The binder covers a mostly helical surface of an ABM domain-containing protein from Alphaproteobacteria. Alanines, a glycine and larger hydrophobic side chains make up much of this patch, interspersed with polar and charged residues.

Target sequence: MTIPPSDQVQLVAYLVAKPGQEQALTDAITGIVPAVLTEPGCLAYSAHVSREHPGTIVMYEVWQDQAALDAHAKGASFTGLAAQFDTLLGEPLRIDLLRRIA

The binder is a nanobody, whose framework carries the loops CDR1, CDR2 and CDR3. Its starting sequence is: EVQLVESGGGLVQPGGSLTLSCAASGFDFADYYMAWYRQAPGKKRELVAGVSPDGSTQYMDSVKGRFTISRDNAKNSVYLQMNSLRAEDTAVYYCAALGIGEGFGIEAYWGQGTLVTVSS

Predicted starting complex, target first:
Amino acid sequence: MTIPPSDQVQLVAYLVAKPGQEQALTDAITGIVPAVLTEPGCLAYSAHVSREHPGTIVMYEVWQDQAALDAHAKGASFTGLAAQFDTLLGEPLRIDLLRRIA
Amino acid sequence: EVQLVESGGGLVQPGGSLTLSCAASGFDFADYYMAWYRQAPGKKRELVAGVSPDGSTQYMDSVKGRFTISRDNAKNSVYLQMNSLRAEDTAVYYCAALGIGEGFGIEAYWGQGTLVTVSS
């Protein structure tokens, strides 16, 4: 019931496709979502296309703690995706760490 | 100082084989995703194969079954075995290391490249 909220790591990630790579980026991201959802400590992992900026994918993620997020960052799913960023992204991955206020 | 030094490129006939090697130094090799990228003249650089710190591998579709990536953490080296080479495999091949730090900062290090030419 209650992984303490103070241990959880919540974030949004912005992935902006190069022009012409929007579908390829979408496919790469959606392809890893099922595997990421099975990773230890993954509590939420969802991909969204920005309605205002159609070449931008926004991830919402919740991890049990920092250790779970660190393991994800080194895991096969994320590193395999990150290896494609040189081809797919028009700007560096941007992460906003969040604190819940309501 | 990070260094990635590729070797093993050369001229080979279609159907032939080459092994590319990359010797790494200056970083904690075992923690990095290691990869081979290639760039043919006039084309965009593309990921050919990669191996994660946990040993999982990734291949572009056109090389699956023909290329094998491996790493030797004791020697800080990554290898690309290329079999059944085709003319379209002609490119400069680059060794790369991706480190992912706190805040998902991505550090990418690149070698200078080794030329592979597949021609009769």

Numbering runs sequentially along each chain, without an antibody scheme. All structures and effects on binding here are computed predictions, not laboratory measurements. Every substitution is made in the binder, on the parent sequence, meaning the best design so far.

## Mutant 1

Problem: How would you describe the impact of Leu98 to Phe, in CDR3, on binding?

Solution: Strongly negative, the prediction says. Leu98 rests against target Ala82 and Ala83, whereas the mutant cannot be placed reliably on the target. An aromatic ring may be too bulky so close to the helix.

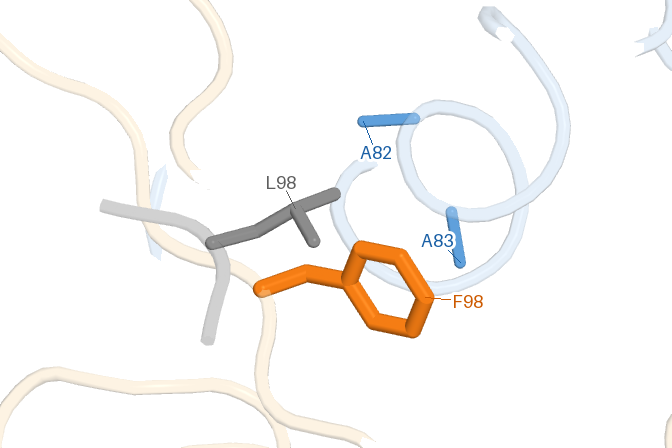
Leu98 to Phe, with the old side chain gray, the new one orange, and target Ala82 and Ala83 blue. Each close-up shows one of several predicted models, with close polar atoms joined by dashes; the text goes by what most predictions agree on, which may be fewer bonds.

## Mutant 2

Problem: If we introduce Phe104 to Leu in CDR3, should we expect improvement?

Solution: No, expect a decline. Phe104 nestles among target Leu69, His72, Ala73, Phe78, Leu93 and Ile95. The mutant's placement is uncertain, but the smaller leucine probably fills this largely hydrophobic patch less well.

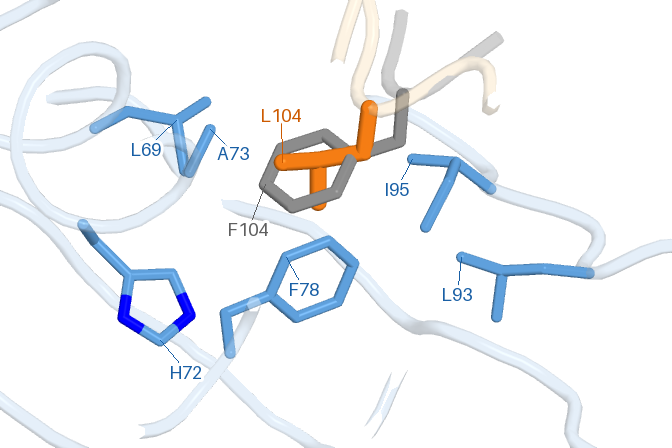
Phe104 to Leu among target Leu69, His72, Ala73, Phe78, Leu93 and Ile95.

## Mutant 3

Problem: Does Glu107 to Arg, in CDR3, give the target a stronger partner?

Solution: No, a far weaker one is predicted. Glu107 has no steady contact with the target, and reversing its charge leaves no dependable model of the complex. The contacts do not explain this loss.

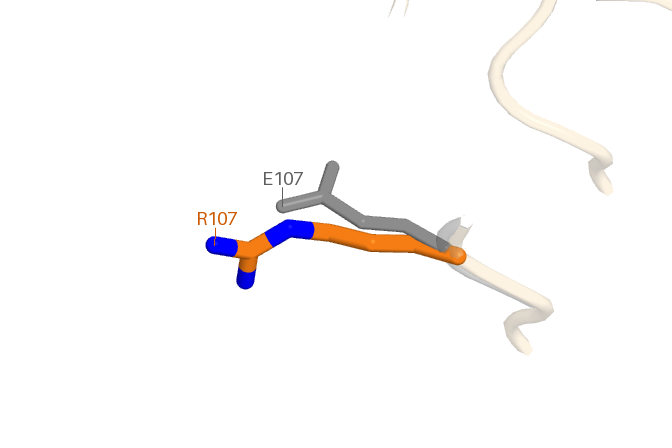
Glu107 to Arg, overlaid on the parent's pose, with no target residue close enough to draw.

## Mutant 4

Problem: What is the joint impact of Tyr33 to Arg in CDR1 and Ala108 to Lys in CDR3?

Solution: Negative, by prediction. Tyr33 lies across target Thr79, Gly80 and Ala83, while Ala108 makes no consistent contact. The mutant has no clear binding arrangement, and neither substitution can be blamed separately.

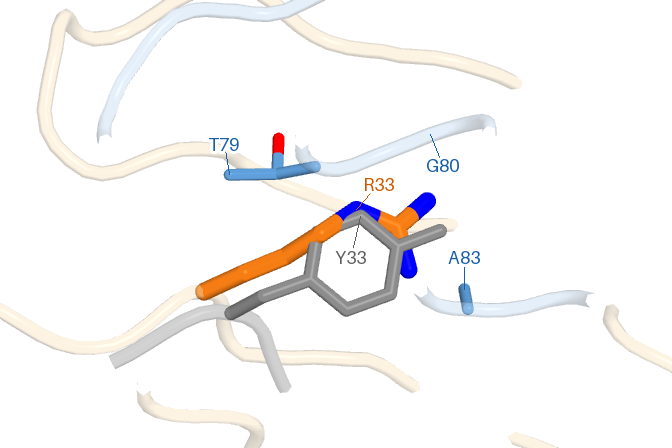
Tyr33 to Arg beside target Thr79, Gly80 and Ala83.

## Mutant 5

Problem: Should we expect Met34 to Leu, in CDR1, to improve the binder?

Solution: No, expect no meaningful change. Neither hydrophobic side chain steadily touches the target, which may be why the swap is tolerated. Met34 stays.

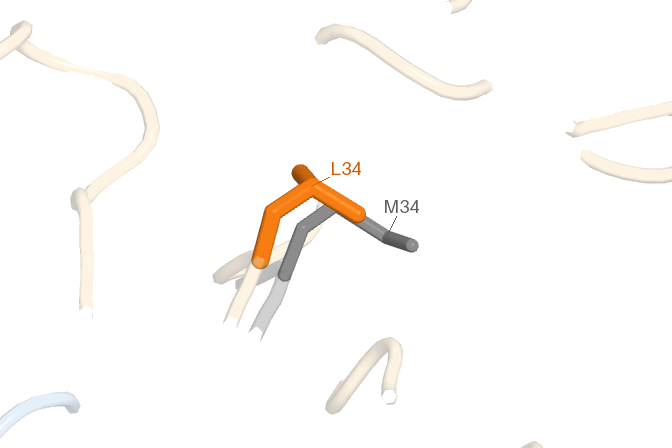
Met34 to Leu, with no target residue within drawing distance.

## Mutant 6

Problem: Could you check whether Tyr33 to Phe makes a stronger partner?

Solution: It makes a weaker one, as modelled. The ring still covers target Thr79, Gly80 and Ala83, but binder Gln58 loses its hydrogen bond to the target's Gly80 backbone. The tyrosine hydroxyl may help organize this polar contact.

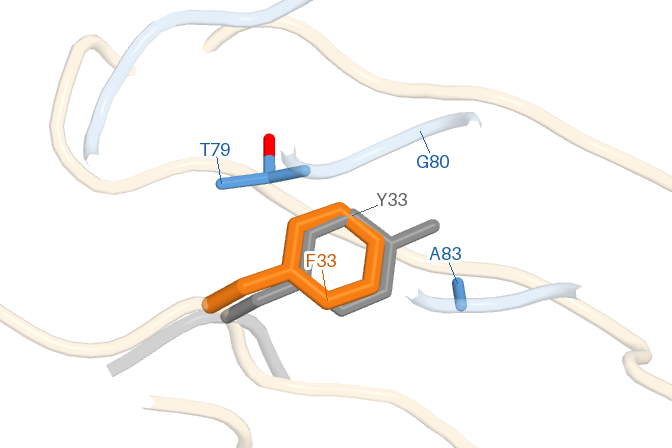
Tyr33 to Phe against target Thr79, Gly80 and Ala83.

## Mutant 7

Problem: How do Pro53 to Leu and Ser56 to Ile, both in CDR2, affect binding?

Solution: Positively, according to the prediction. Pro53 and Ser56 only graze target Lys74 and Ala76, respectively, whereas Leu53 and Ile56 pack against them. The larger side chains plausibly bury more nonpolar surface, though their separate contributions are unknown. Both enter the parent sequence.

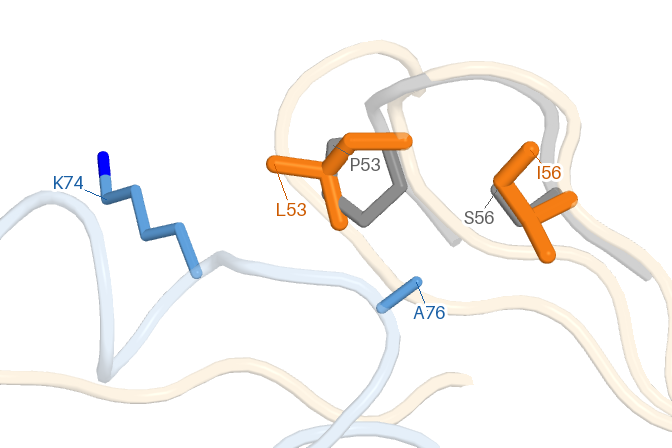
Pro53 to Leu and Ser56 to Ile beside target Lys74 and Ala76.

## Mutant 8

Problem: If we introduce Tyr33 to Arg alone, should the binder improve?

Solution: No, expect a steep decline. Tyrosine's packing against target Thr79, Gly80 and Ala83 gives way to an uncertain complex. A flexible, charged chain seems a poor replacement for a flat ring over these small residues.

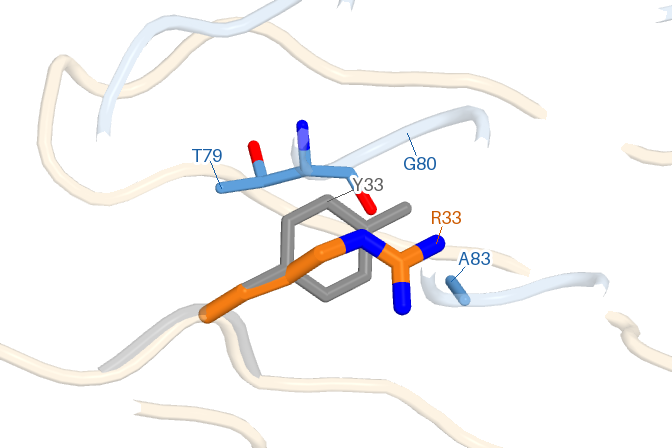
Tyr33 to Arg, overlaid on the parent's pose, near target Thr79, Gly80 and Ala83.

## Mutant 9

Problem: Does Ala108 to Lys alone give the target a stronger partner?

Solution: Yes, a stronger one is predicted. Where alanine has no lasting contact, Lys108 forms a salt bridge with target Asp86. Binder Arg45 loses its own bridge to that aspartate and its backbone hydrogen bond to target Thr87, an apparently worthwhile exchange. Lys108 joins the parent sequence.

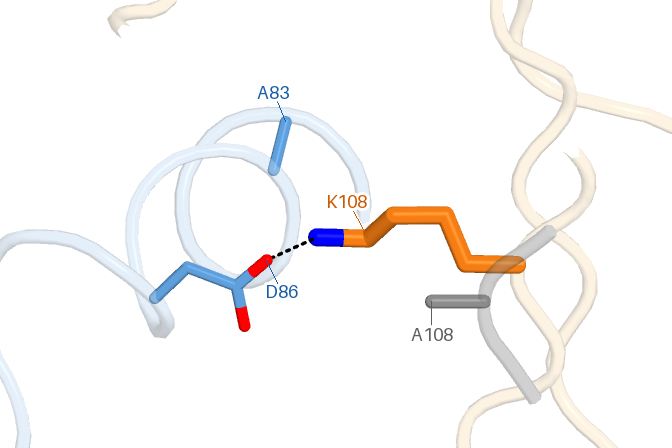
Ala108 to Lys near target Ala83 and Asp86.

## Mutant 10

Problem: With binder Lys108 in place, what is the impact of Tyr33 to Arg?

Solution: Strongly negative, as computed. Arg33 hydrogen bonds to target Thr79 and touches both it and Gly80, but lacks tyrosine's contact with target Ala83. The added bond seems not to repay the loss of the ring.

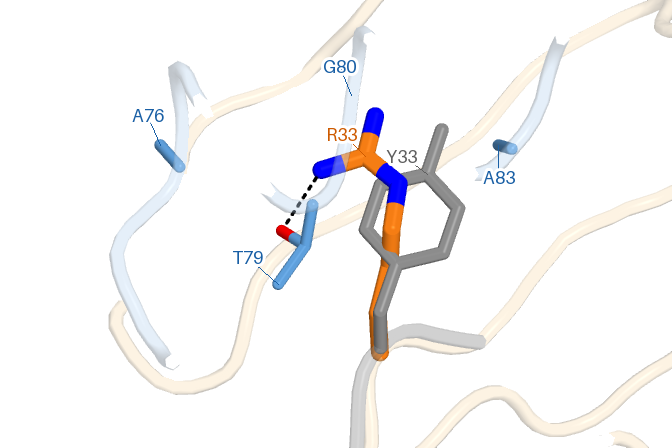
Tyr33 to Arg with target Ala76, Thr79, Gly80 and Ala83.

## Mutant 11

Problem: Should we expect improvement from Leu53 to Asp together with Ile100 to Trp in CDR3?

Solution: No, expect a large decline. Asp53 scarcely reaches target Lys74, although binder Asp31 gains packing and a salt bridge there. Trp100 keeps isoleucine's contacts with target Ala73 and Phe78 and adds Ile95. Meanwhile, binder Phe104 loses target His72, Ala73 and Phe78 and gains Leu97. Tryptophan may crowd it aside, but neither substitution is isolated.

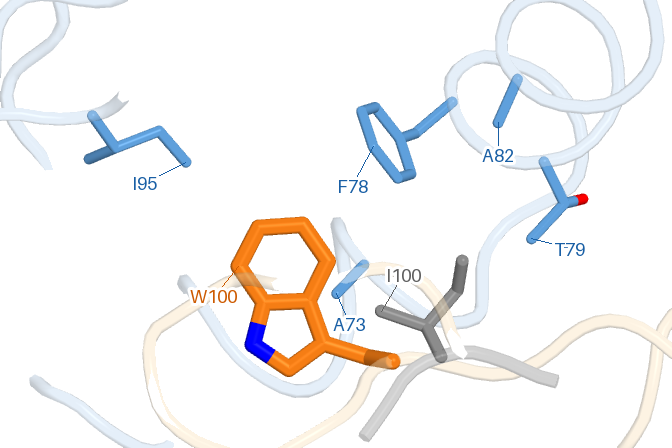
Ile100 to Trp among target Ala73, Phe78, Thr79, Ala82 and Ile95.

## Mutant 12

Problem: Could you check whether Leu53 to Ile makes a stronger partner than the parent sequence?

Solution: Yes, it is predicted to. Leu53 packs against target Lys74 while Ile53 only brushes it, so this contact does not explain the gain. Ile53 is carried forward.

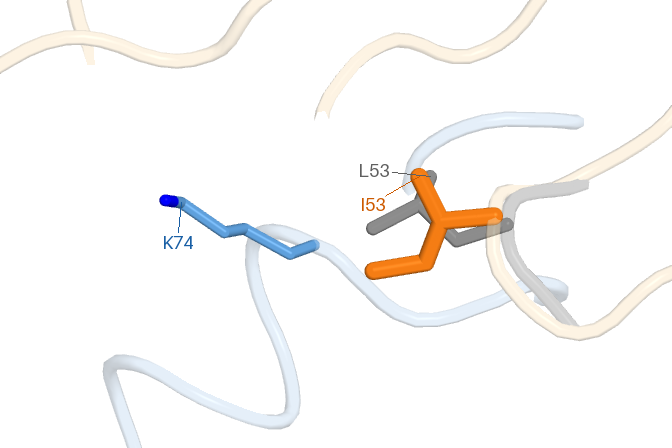
Leu53 to Ile beside target Lys74.

## Mutant 13

Problem: How would you describe the impact of Ala30 to Ser with Tyr33 to Arg, both in CDR1?

Solution: Negative, in the model. Position 30 makes no steady target contact either way. Arg33 packs against and hydrogen bonds to target Thr79 but gives up Gly80 and Ala83, a possible cause that the pair alone cannot establish.

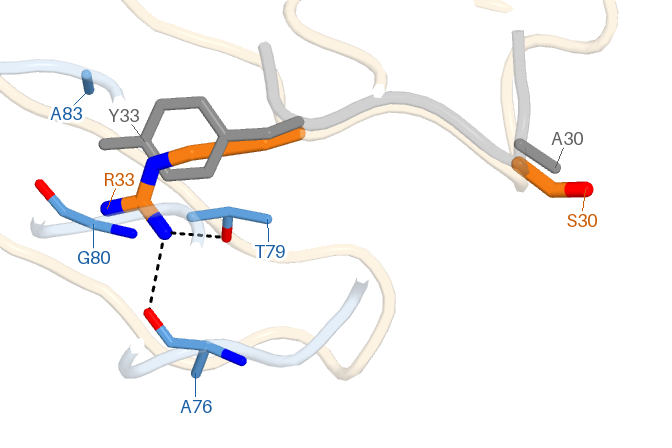
Ala30 to Ser and Tyr33 to Arg, with target Ala76, Thr79, Gly80 and Ala83.

## Mutant 14

Problem: If we introduce Tyr33 to Arg and leave binder Ala30 unchanged, should we expect improvement?

Solution: No, expect a decline. Arg33 again holds only target Thr79, and binder Leu47 also loses target Ala83. Arginine therefore seems sufficient to explain the previous result.

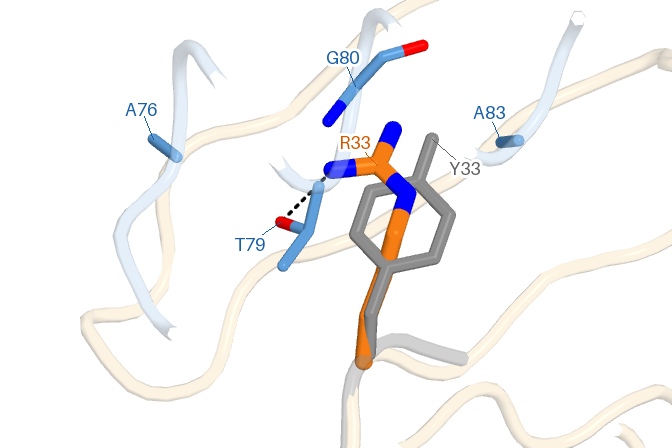
Tyr33 to Arg near target Ala76, Thr79, Gly80 and Ala83.

## Mutant 15

Problem: Does Asp31 to Asn, in CDR1, give the target a stronger partner?

Solution: No, a roughly equivalent one is predicted. Asp31 forms a salt bridge with target Lys74 in this parent, while neutral Asn31 has no stable contact. The bridge apparently adds little, perhaps because water competes for both charges. Asp31 stays.

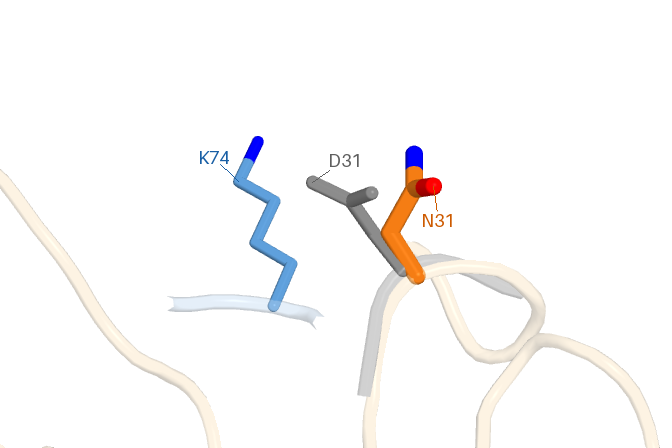
Asp31 to Asn beside target Lys74.

## Mutant 16

Problem: What impact do Asp31 to Ala and Ile100 to Leu have together?

Solution: A strongly negative one, by prediction. Ala31 loses the bridge to target Lys74, and Leu100 keeps target Ala73 but loses Phe78. Since the bridge appears dispensable in mutant 15, suspicion falls on leucine's different branching, though alanine could also contribute.

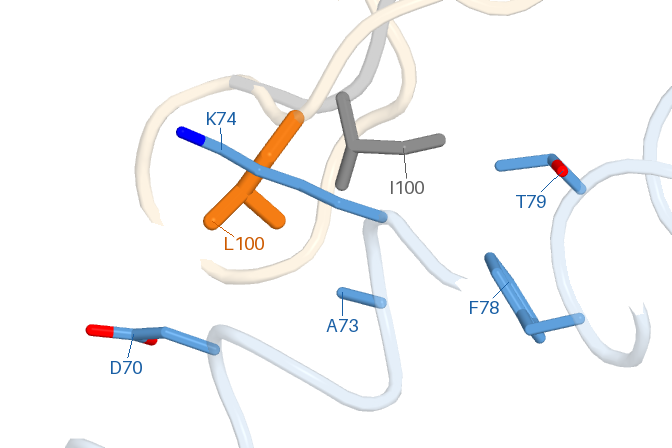
Ile100 to Leu among target Asp70, Ala73, Lys74, Phe78 and Thr79.

## Mutant 17

Problem: Should we expect Ile56 to Glu to improve the binder?

Solution: No, expect little change. Both residues lean on target Ala76, and glutamate's methylene groups may stand in for isoleucine's hydrocarbon. The parent sequence keeps Ile56.

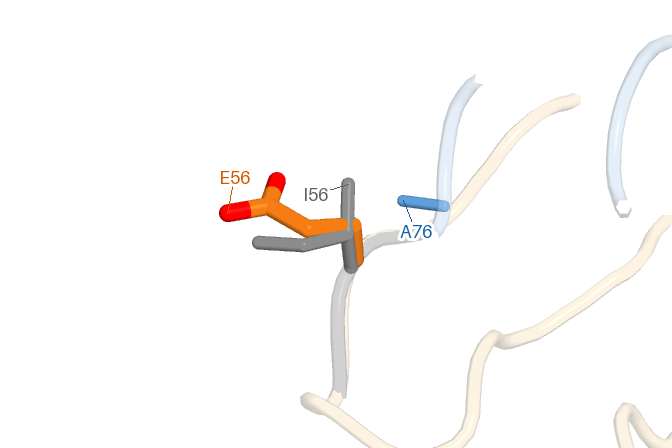
Ile56 to Glu beside target Ala76.

## Mutant 18

Problem: Could you check whether Ile56 to Trp makes a stronger partner?

Solution: It is predicted to make a weaker one. Trp56 still meets target Ala76, so the contacts offer no clear reason. Its rigid bulk may fit less comfortably than isoleucine or glutamate.

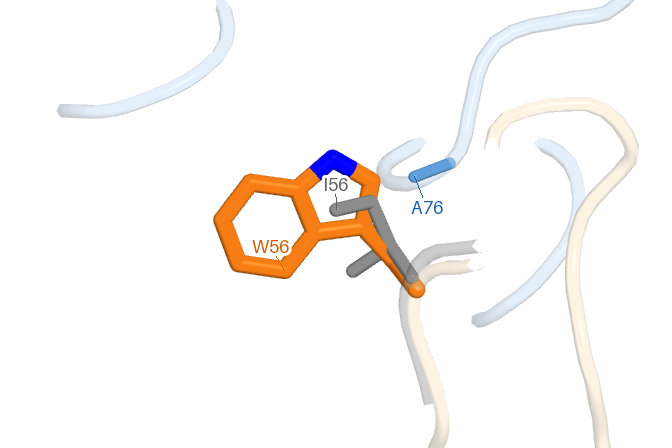
Ile56 to Trp beside target Ala76.

## What the target wants

The best design is mutant 12, which carries Pro53 to Ile, Ser56 to Ile and Ala108 to Lys. It is predicted to be far better than the start, with a confidently modelled interface.

Final sequence: EVQLVESGGGLVQPGGSLTLSCAASGFDFADYYMAWYRQAPGKKRELVAGVSIDGITQYMDSVKGRFTISRDNAKNSVYLQMNSLRAEDTAVYYCAALGIGEGFGIEKYWGQGTLVTVSS

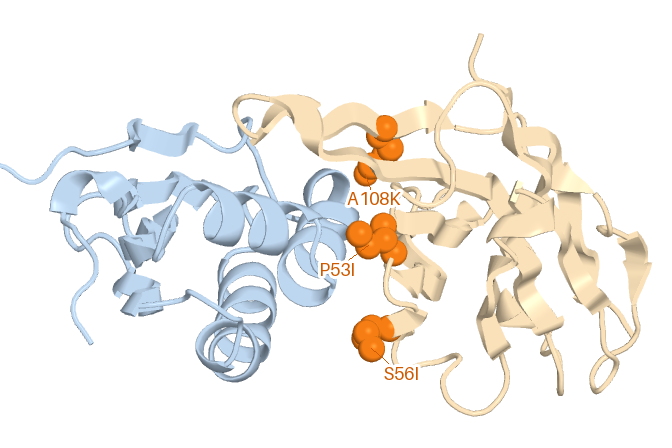
The final complex, with the target pale blue, the binder pale orange and side chains that differ from the start as orange spheres.

The predictions favor a closely fitted core of aromatic and aliphatic side chains. Binder Tyr33, hydroxyl included, suits target Thr79, Gly80 and Ala83, and Leu98 suits target Ala82 and Ala83. Binder Ile100 meets target Ala73 and Phe78, while Phe104 supplies a ring against target Leu69, Ala73 and Ile95. Backbone-directed hydrogen bonds from binder Tyr37 and Gln58 persist, as does Ile106 against target Phe85, though these positions are untested.

Around that core, the predictions favor lysine at binder position 108, facing target Asp86, isoleucine at 53, and a medium-sized side chain such as isoleucine or glutamate at 56. The charge at 31 appears optional. They disfavor arginine at 33 or 107, phenylalanine at 33 or 98, leucine at 104 and tryptophan at 56. Replacing binder Ile100 also looks risky, although that evidence comes only from paired substitutions.